The starting design was an antibody Fv modelled against an ABM domain-containing protein from Corynebacterium, with its heavy chain (HC) and light chain (LC) on neighbouring patches of the surface.

Target sequence: MSKIVFHCLVKPTESEALAEAFRTKLSEFDRAGRVSDVAVSVASADTDAQLVEQWERENPKEPLGERKVFRYLLSFDQHGGSLNELAMDLSELLTPRAELPPDPVLREFDELLESVATYPWNVAVFR

Starting design: VH: DVKLVESGGGLVKPGGSLKLSCAASGFTFSYYYMSWVRQTPEKRLEWVAIISHNGSEKYYSDSVKGRFTISRDNAKNTLYLQMSSLKSEDTAMYYCTREDSEFSIDYYRSYWGQGTSVTVSS VL: DIQMTQSPASLSASVGETVTITCRASGNIRKYLAWYQQKQGKSPQLLVYNANRLMDGVPSRFSGSGSGTQYSLKINSLQPEDFGSYYCQHHFVVDYTFGGGTKLEIK

Computed backbone of the complex, before any changes:
Amino acid sequence: MSKIVFHCLVKPTESEALAEAFRTKLSEFDRAGRVSDVAVSVASADTDAQLVEQWERENPKEPLGERKVFRYLLSFDQHGGSLNELAMDLSELLTPRAELPPDPVLREFDELLESVATYPWNVAVFR
Amino acid sequence: DVKLVESGGGLVKPGGSLKLSCAASGFTFSYYYMSWVRQTPEKRLEWVAIISHNGSEKYYSDSVKGRFTISRDNAKNTLYLQMSSLKSEDTAMYYCTREDSEFSIDYYRSYWGQGTSVTVSS
Amino acid sequence: DIQMTQSPASLSASVGETVTITCRASGNIRKYLAWYQQKQGKSPQLLVYNANRLMDGVPSRFSGSGSGTQYSLKINSLQPEDFGSYYCQHHFVVDYTFGGGTKLEIK
């Protein structure tokens, strides 16, 4: 049984929607034969000052508001591949990559196209 | 200035135990994940253990899982590593480090102490 | 589960030269890569995180680059204080993996 834990700074009204997004993504991996026996649970967690600092730095014009840290526990049986890579795939729900421009010269300026996190987060894996 | 000072290293026989300490100053200790990283005599760097800001989450490398326990005392600004069932492979310089939000895209700040030496030898 | 292969293991260069150290990951690590410098007798110090982000106080002659499985640290116009050992590290999850290191010596 493998586990992935995300701590995400989100509005309480959005916490279950993010849990459902994780369930949907894990269901896709299940159909692709990468995982089985998927479970996702969510609970509020203690405030994490590093995640709050990240929000304030990346969103200087939007106050923290009601956002708080939620712990998402993703459990499954893994069928081959890298657990680390699976965790990076799941993290794309939290930090979607910006669409690259069609101009090859502008693609060389990768820093300009780097995605901004939708939610401040961290991740850990358990084997 | 951020300061991390490790202590408690020494010479120990295989199967023995040691407890390392890391005194932190210059920052709000309870805001940060903390970790132990070791450097072997062959100069390889290996992560050992990580602990969350309030101690509720603890993570261990496979090489030490079940033998080492990371802990912290936020009232004393101190990080600990209890080492048990020591093996010769555990011989290394042990560094205390502060983990910034390196699990996210934007922040990775790492402060290292000077290290404390552990030698496991017959 | 991610392995980091760092090359070369050692490198000799003169002050003023430009050198490049490379790190290859066994899988796509999506720029979750850091570079550390360790001077003799000292602890490692973080130079670069997220592949190309320099830490405050790191001279601009250092630059990190790469994507996918291939990453590089470039040092332009080497200075005497740049000699030492360099390590790459994948830093996404707790299962950290360091490269084997590159010793940069004065020619």
């Amino acid at each position: 049984m493998s586990k992935i834990v995300f701590h995400c700074l989100v509005k309480p009204t959005e916490s279950e929607a993010l849990a459902e997004a994780f369930r949907t993504k894990l269901s896709e991996f299940d159909r692709a034969g990468r995982v089985s026996d998927v479970a996702v649970s969510v609970a509020s967690a203690d405030t994490d000052a590093q995640l709050v600092e990240q929000w304030e730095r990346e969103n200087p014009k939007e106050p923290l508001g009601e956002r708080k840290v939620f712990r998402y526990l993703l459990s499954f049986d893994q069928h081959g591949g890298s657990l680390n890579e699976l965790a990076m795939d799941l993290s794309e729900l939290l930090t979607p990559r910006a669409e690259l421009p069609p101009d090859p010269v502008l693609r060389e300026f990768d820093e300009l196209l780097e995605s901004v996190a939708t939610y401040p987060w961290n991740v850990a894996v358990f084997r | 200035d951020v300061k991390l000072v490790e202590s408690g290293g020494g010479l120990v026989k295989p199967g023995g135990s040691l407890k390392l300490s890391c005194a932190a100053s210059g920052f709000t200790f309870s805001y940060y994940y903390m970790s132990w990283v070791r450097q072997t005599p062959e100069k390889r760097l290996e992560w050992v253990a990580i602990i969350s800001h309030n101690g509720s989450e603890k993570y261990y490398s496979d090489s030490v899982k079940g033998r080492f326990t990371i802990s912290r005392d936020n009232a004393k600004n101190t990080l600990y590593l209890q080492m048990s069932s020591l093996k010769s492979e555990d011989t290394a310089m042990y560094y205390c480090t502060r983990e910034d939000s390196e699990f996210s895209i934007d922040y990775y700040r790492s402060y290292w102490g000077q290290g404390t030496s552990v030698t496991v030898s017959s | 589960d991610i392995q980091m292969t760092q090359s070369p293991a050692s490198l000799s260069a003169s002050v003023g030269e430009t050198v490049t150290i490379t790190c290859r990951a066994s899988g796509n690590i999506r720029k979750y890569l850091a570079w550390y410098q360790q001077k003799q007798g000292k602890s490692p110090q973080l130079l670069v995180y997220n592949a190309n982000r320099l830490m405050d106080g790191v001279p601009s002659r250092f630059s990190g680059s790469g994507s996918g499985t291939q990453y590089s640290l470039k040092i332009n116009s080497l200075q005497p204080e740049d000699f030492g050992s360099y390590y790459c590290q994948h830093h996404f999850v707790v299962d950290y993996t360091f490269g084997g290191g590159t010793k940069l010596e004065i020619k």

Numbering runs sequentially along each chain. The HC loops lay against target residues Asp46 to Gln54 and the nearby strands. LC Phe92 and Val93 covered a largely hydrophobic patch including target Ala87, Met88, Trp121, Val123 and Val125, while LC Arg30 paired with target Asp89 and Glu92. All structures and binding effects here are computed estimates that only experiments could confirm.

The first candidate, HC N54W/S104D, was predicted to bind less well than the parent sequence. Asn54 in CDR-H2 had hydrogen bonded to target Asp46, and Ser104 in CDR-H3 had hydrogen bonded to target Gln54 while resting against Trp121. The candidate had no reliable docked structure. A bulky indole or a new charge could have disturbed these small polar contacts, but the two effects could not be separated.

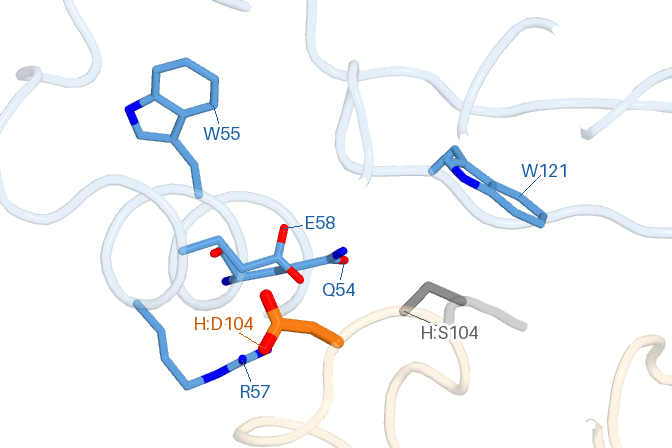
HC S104D laid onto the parent's pose near target Gln54 and Trp121, with the old side chain gray, the new one orange and target residues blue. Throughout, dashed lines are the polar contacts of just the one model drawn; the text counts only contacts that most of the models share.

HC N54A/Y59R weakened predicted affinity sharply. Alanine could not supply Asn54's hydrogen bond to target Asp46, and arginine put a flexible, charged group where Tyr59, also in CDR-H2, had lain on target Ala124 and Phe126. Either could have hurt, and again the binder's placement was uncertain.

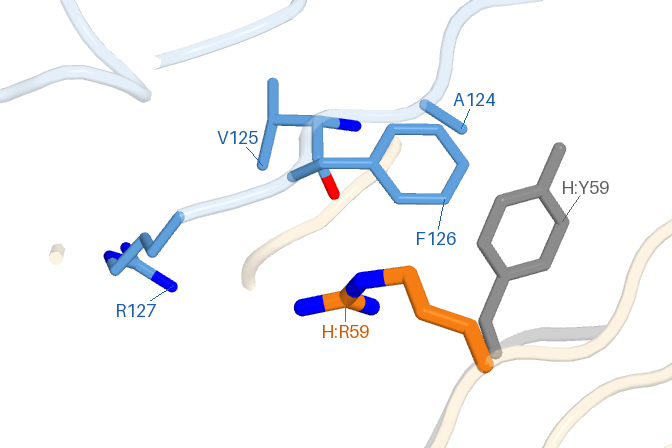
HC Y59R laid onto the parent's pose beside target Ala124 and Phe126.

HC Y107H left the Fv a weaker binder in the prediction. Tyr107 in CDR-H3 had made no consistent contact with the target, and the histidine version could not be placed with confidence, so contacts did not explain the drop. The tyrosine may have been supporting the loop's shape.

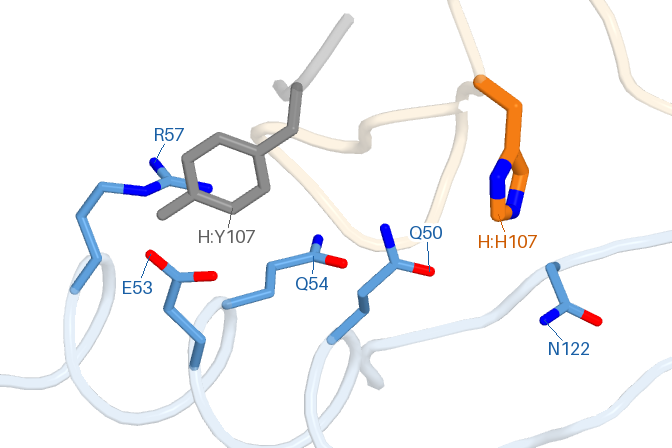
HC Y107H laid onto the parent's pose near target Gln50, Gln54 and Asn122.

Together, HC E57S/LC V94T strongly destabilized the modelled complex. HC Glu57 in CDR-H2 had touched target His7 and formed a salt bridge with Arg71, whereas LC Val94 in CDR-L3 had only grazed target Ala124 and Val125. No dependable pose emerged. Losing the salt bridge was a plausible cause, though the more polar threonine may have contributed.

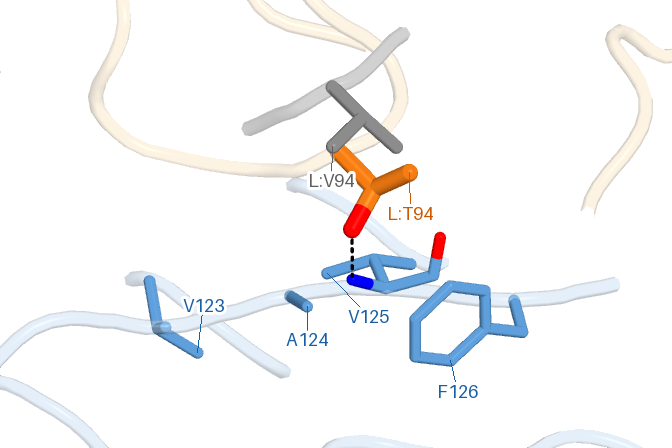
LC V94T beside target Val123, Ala124 and Val125.

The complex bearing HC D106F was likely tighter, and this candidate became the parent sequence. Neither aspartate nor phenylalanine at this CDR-H3 position held a steady target contact. Elsewhere, HC Glu57 switched from packing against target His7 to hydrogen bonding with it, and the backbone of HC Ser101 bonded to target Arg57. The benefit was therefore probably indirect, perhaps through how the loop sat.

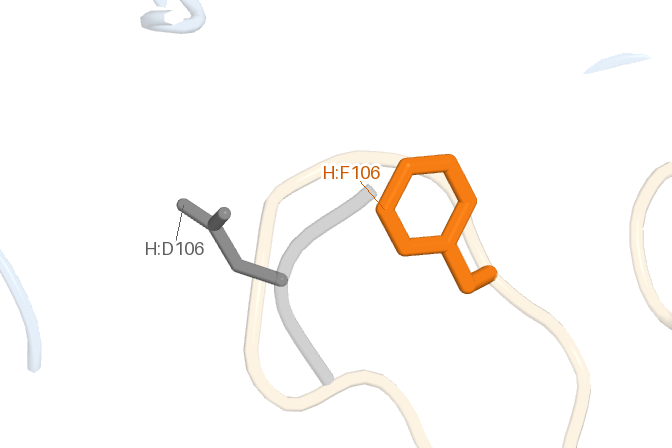
HC D106F, with the old binder laid onto the new pose and no target residue near enough to draw.

Under HC I105L, predicted affinity hardly moved, and the edit was not kept. Neither isomer engaged the target steadily from this CDR-H3 position. HC Glu57 gained packing against target His7 and Arg71 while the HC Ser101 bond disappeared, a reshuffle with no evident net benefit.

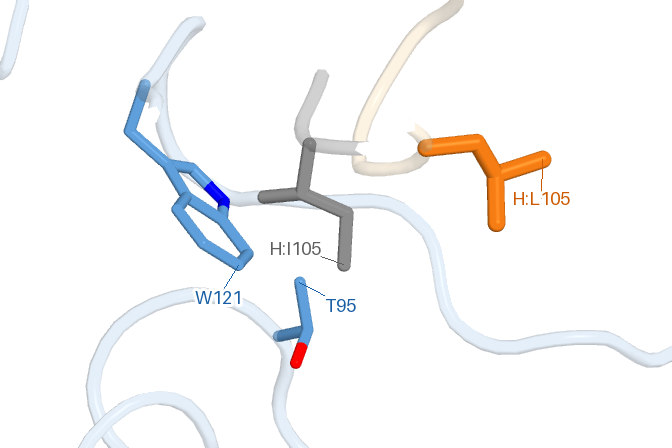
HC I105L near target Thr95 and Trp121.

Modelling placed HC S52R above the parent sequence, and it was carried forward. Ser52 in CDR-H2 had made no lasting contact, but arginine reached far enough to pack against target His7 and hydrogen bond to the backbone of Asp46. That extra reach probably helped anchor the loop. Other contacts shifted too: HC Ser104 bonded to target Gln54 and HC Tyr107 to the target Val123 backbone, while hydrogen bonds from HC Glu57, Glu99 and Ser101 were lost.

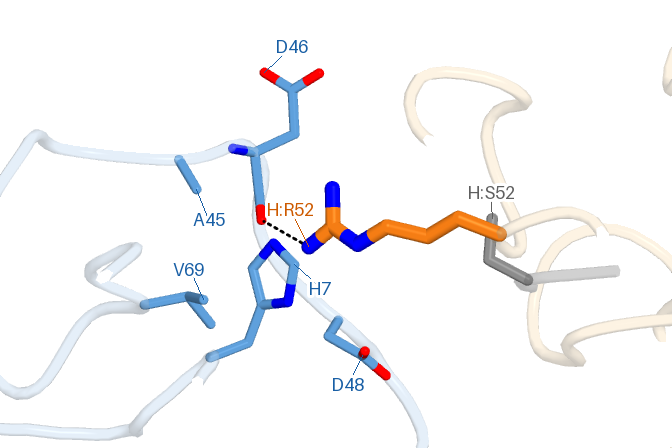
HC S52R among target His7, Asp46 and Asp48.

HC F106D/LC V94I left computed affinity about as it was, so the parent sequence stood. By now HC Phe106 had settled against target Leu51, Trp121 and Asn122, and restoring aspartate removed those contacts. LC Val94 had packed on target Ala124, and isoleucine added packing and a backbone-to-backbone hydrogen bond with Val123. A light-chain gain may have offset a heavy-chain loss, although neither edit was tried alone on this parent.

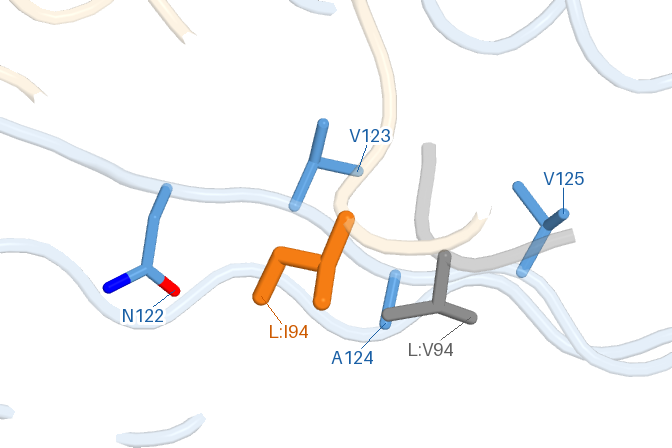
LC V94I alongside target Val123 and Ala124.

HC H53N/LC R30N gave a weaker predicted binder. HC His53 in CDR-H2 had bonded to the target Thr47 backbone and packed on Asp48, while asparagine simply hydrogen bonded to Asp48. In CDR-L1, LC Asn30 kept the contact with target Met88 but lost the arginine's salt bridges to Asp89 and Glu92. A neutral amide seemed a poor match for that acidic pair, though the HC edit could have shared the blame. A new salt bridge from HC Arg52 to target Asp48 evidently did not compensate.

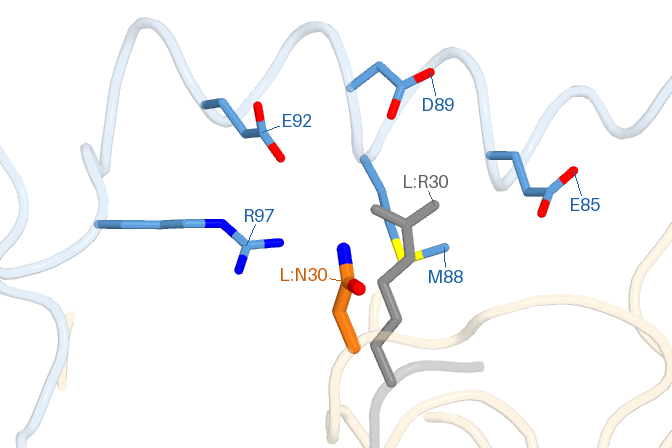
LC R30N facing target Met88, Asp89 and Glu92.

LC V93S was computed to destabilize the complex severely. Val93 in CDR-L3 had packed against target Asn84, Val123 and Val125, and serine offered only a hydrogen bond to Asn84. HC Ser104, Phe106 and Tyr107 also lost contacts with the target's Trp121 to Val123 stretch. This single edit suggested that nonpolar packing here helped seat both chains and was worth much more than the added hydrogen bond.

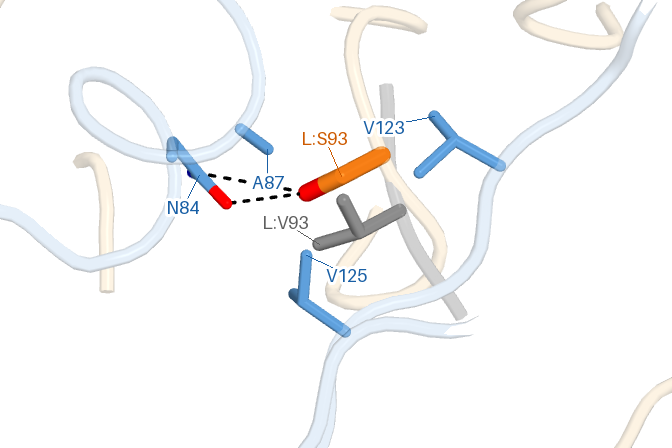
LC V93S between target Asn84, Val123 and Val125.

With HC Y31D/E102L, the complex was likely tighter than the parent's, and both edits were kept. Asp31 in CDR-H1 touched target Ala49 just as tyrosine had. In CDR-H3, Glu102 had only brushed target Arg57, and leucine made no steady contact. The contacts did not account for the gain or show which edit supplied it.

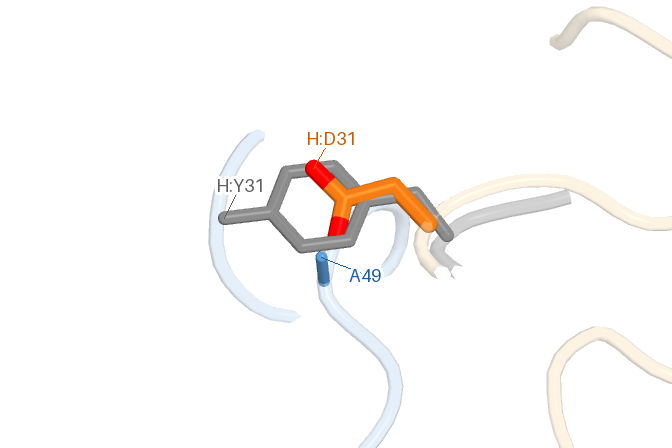
HC Y31D next to target Ala49.

Under HC Y32L, expected affinity stayed essentially level, and tyrosine was retained. Both side chains packed against target Gln50, so this CDR-H1 contact apparently needed neither an aromatic ring nor a hydroxyl.

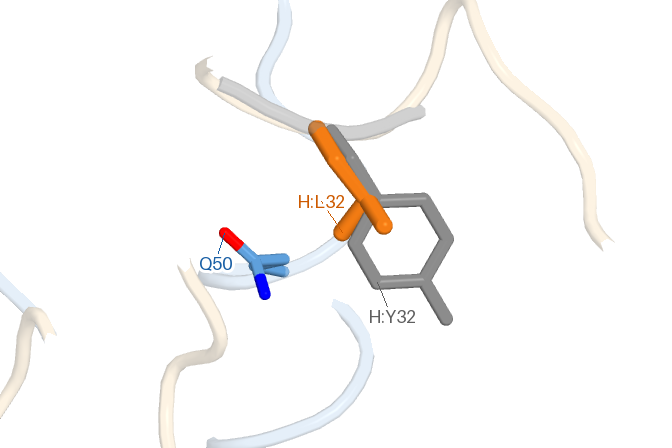
HC Y32L against target Gln50.

HC I105R/LC D95M came out above the parent sequence in the modelling and replaced it. HC Arg105 formed a salt bridge with target Glu114, where isoleucine had found no steady partner. In CDR-L3, LC Asp95 had by this stage only skimmed target Val125, and methionine packed against it. LC Asp1 lost its contact with target Arg127. Both new pairings made chemical sense, charge with opposite charge and nonpolar with nonpolar, but their separate contributions were unknown.

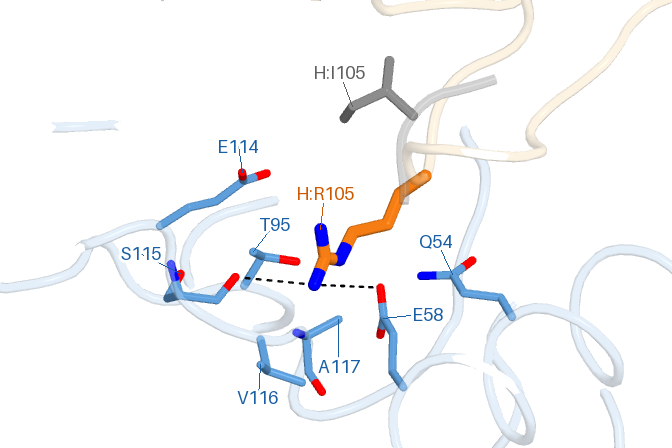
HC I105R near target Glu114 and Ser115.

HC E57D left predicted affinity roughly unchanged and was not adopted. The shorter aspartate gave up packing on target His7 and Arg71 but kept the Arg71 salt bridge. HC Arg52 gained a hydrogen bond to target His7, and LC Lys31 lost its salt bridge to target Asp110. Alongside the earlier serine candidate, this suggested that charge mattered more than length at HC position 57.

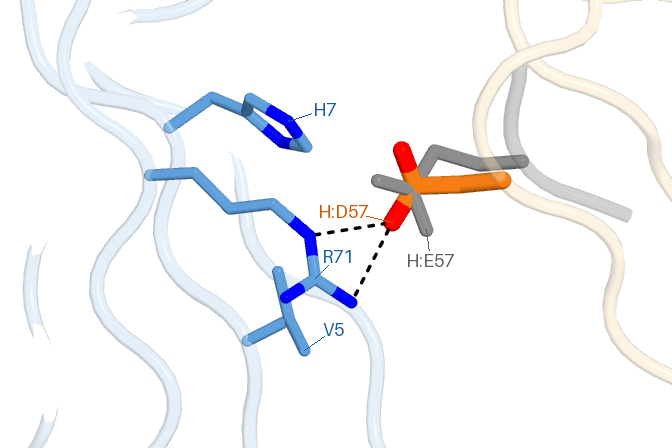
HC E57D near target His7 and Arg71.

The best design overall carried HC Y31D/S52R/E102L/I105R/D106F and LC D95M. It was predicted to bind far better than the start, with a confidently modelled interface.

Final design: VH: DVKLVESGGGLVKPGGSLKLSCAASGFTFSDYYMSWVRQTPEKRLEWVAIIRHNGSEKYYSDSVKGRFTISRDNAKNTLYLQMSSLKSEDTAMYYCTREDSLFSRFYYRSYWGQGTSVTVSS VL: DIQMTQSPASLSASVGETVTITCRASGNIRKYLAWYQQKQGKSPQLLVYNANRLMDGVPSRFSGSGSGTQYSLKINSLQPEDFGSYYCQHHFVVMYTFGGGTKLEIK

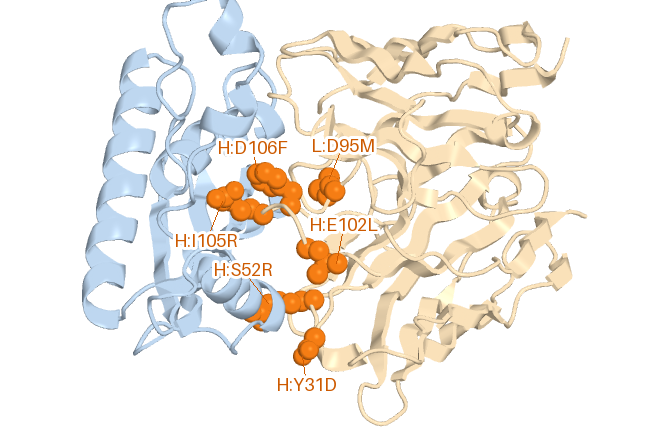
The whole final complex, with the target pale blue, the binder pale orange and side chains that differ from the start as orange spheres.

Taken together, the predictions favored a nonpolar CDR-L3 core, with LC Phe92, Val93 and Met95 covering the patch around target Met88, Val123 and Val125. Around it they favored complementary charges: LC Arg30 for target Asp89 and Glu92, HC Arg105 for target Glu114, and either acidic residue at HC 57 for target Arg71. In CDR-H2, they favored a long Arg52 reaching target His7 and the Asp46 backbone, with His53, Asn54 and Tyr59 left in place. Phenylalanine at HC 106 was preferred despite its inconsistent contacts, while HC 32 tolerated leucine.

The clearest things to avoid were a small polar residue at LC 93 and histidine in place of HC Tyr107. Removing the charges at LC 30 or HC 57 also looked unfavorable, though that evidence, like the case for HC 53, 54, 59 and 105 and LC 95, came from paired edits.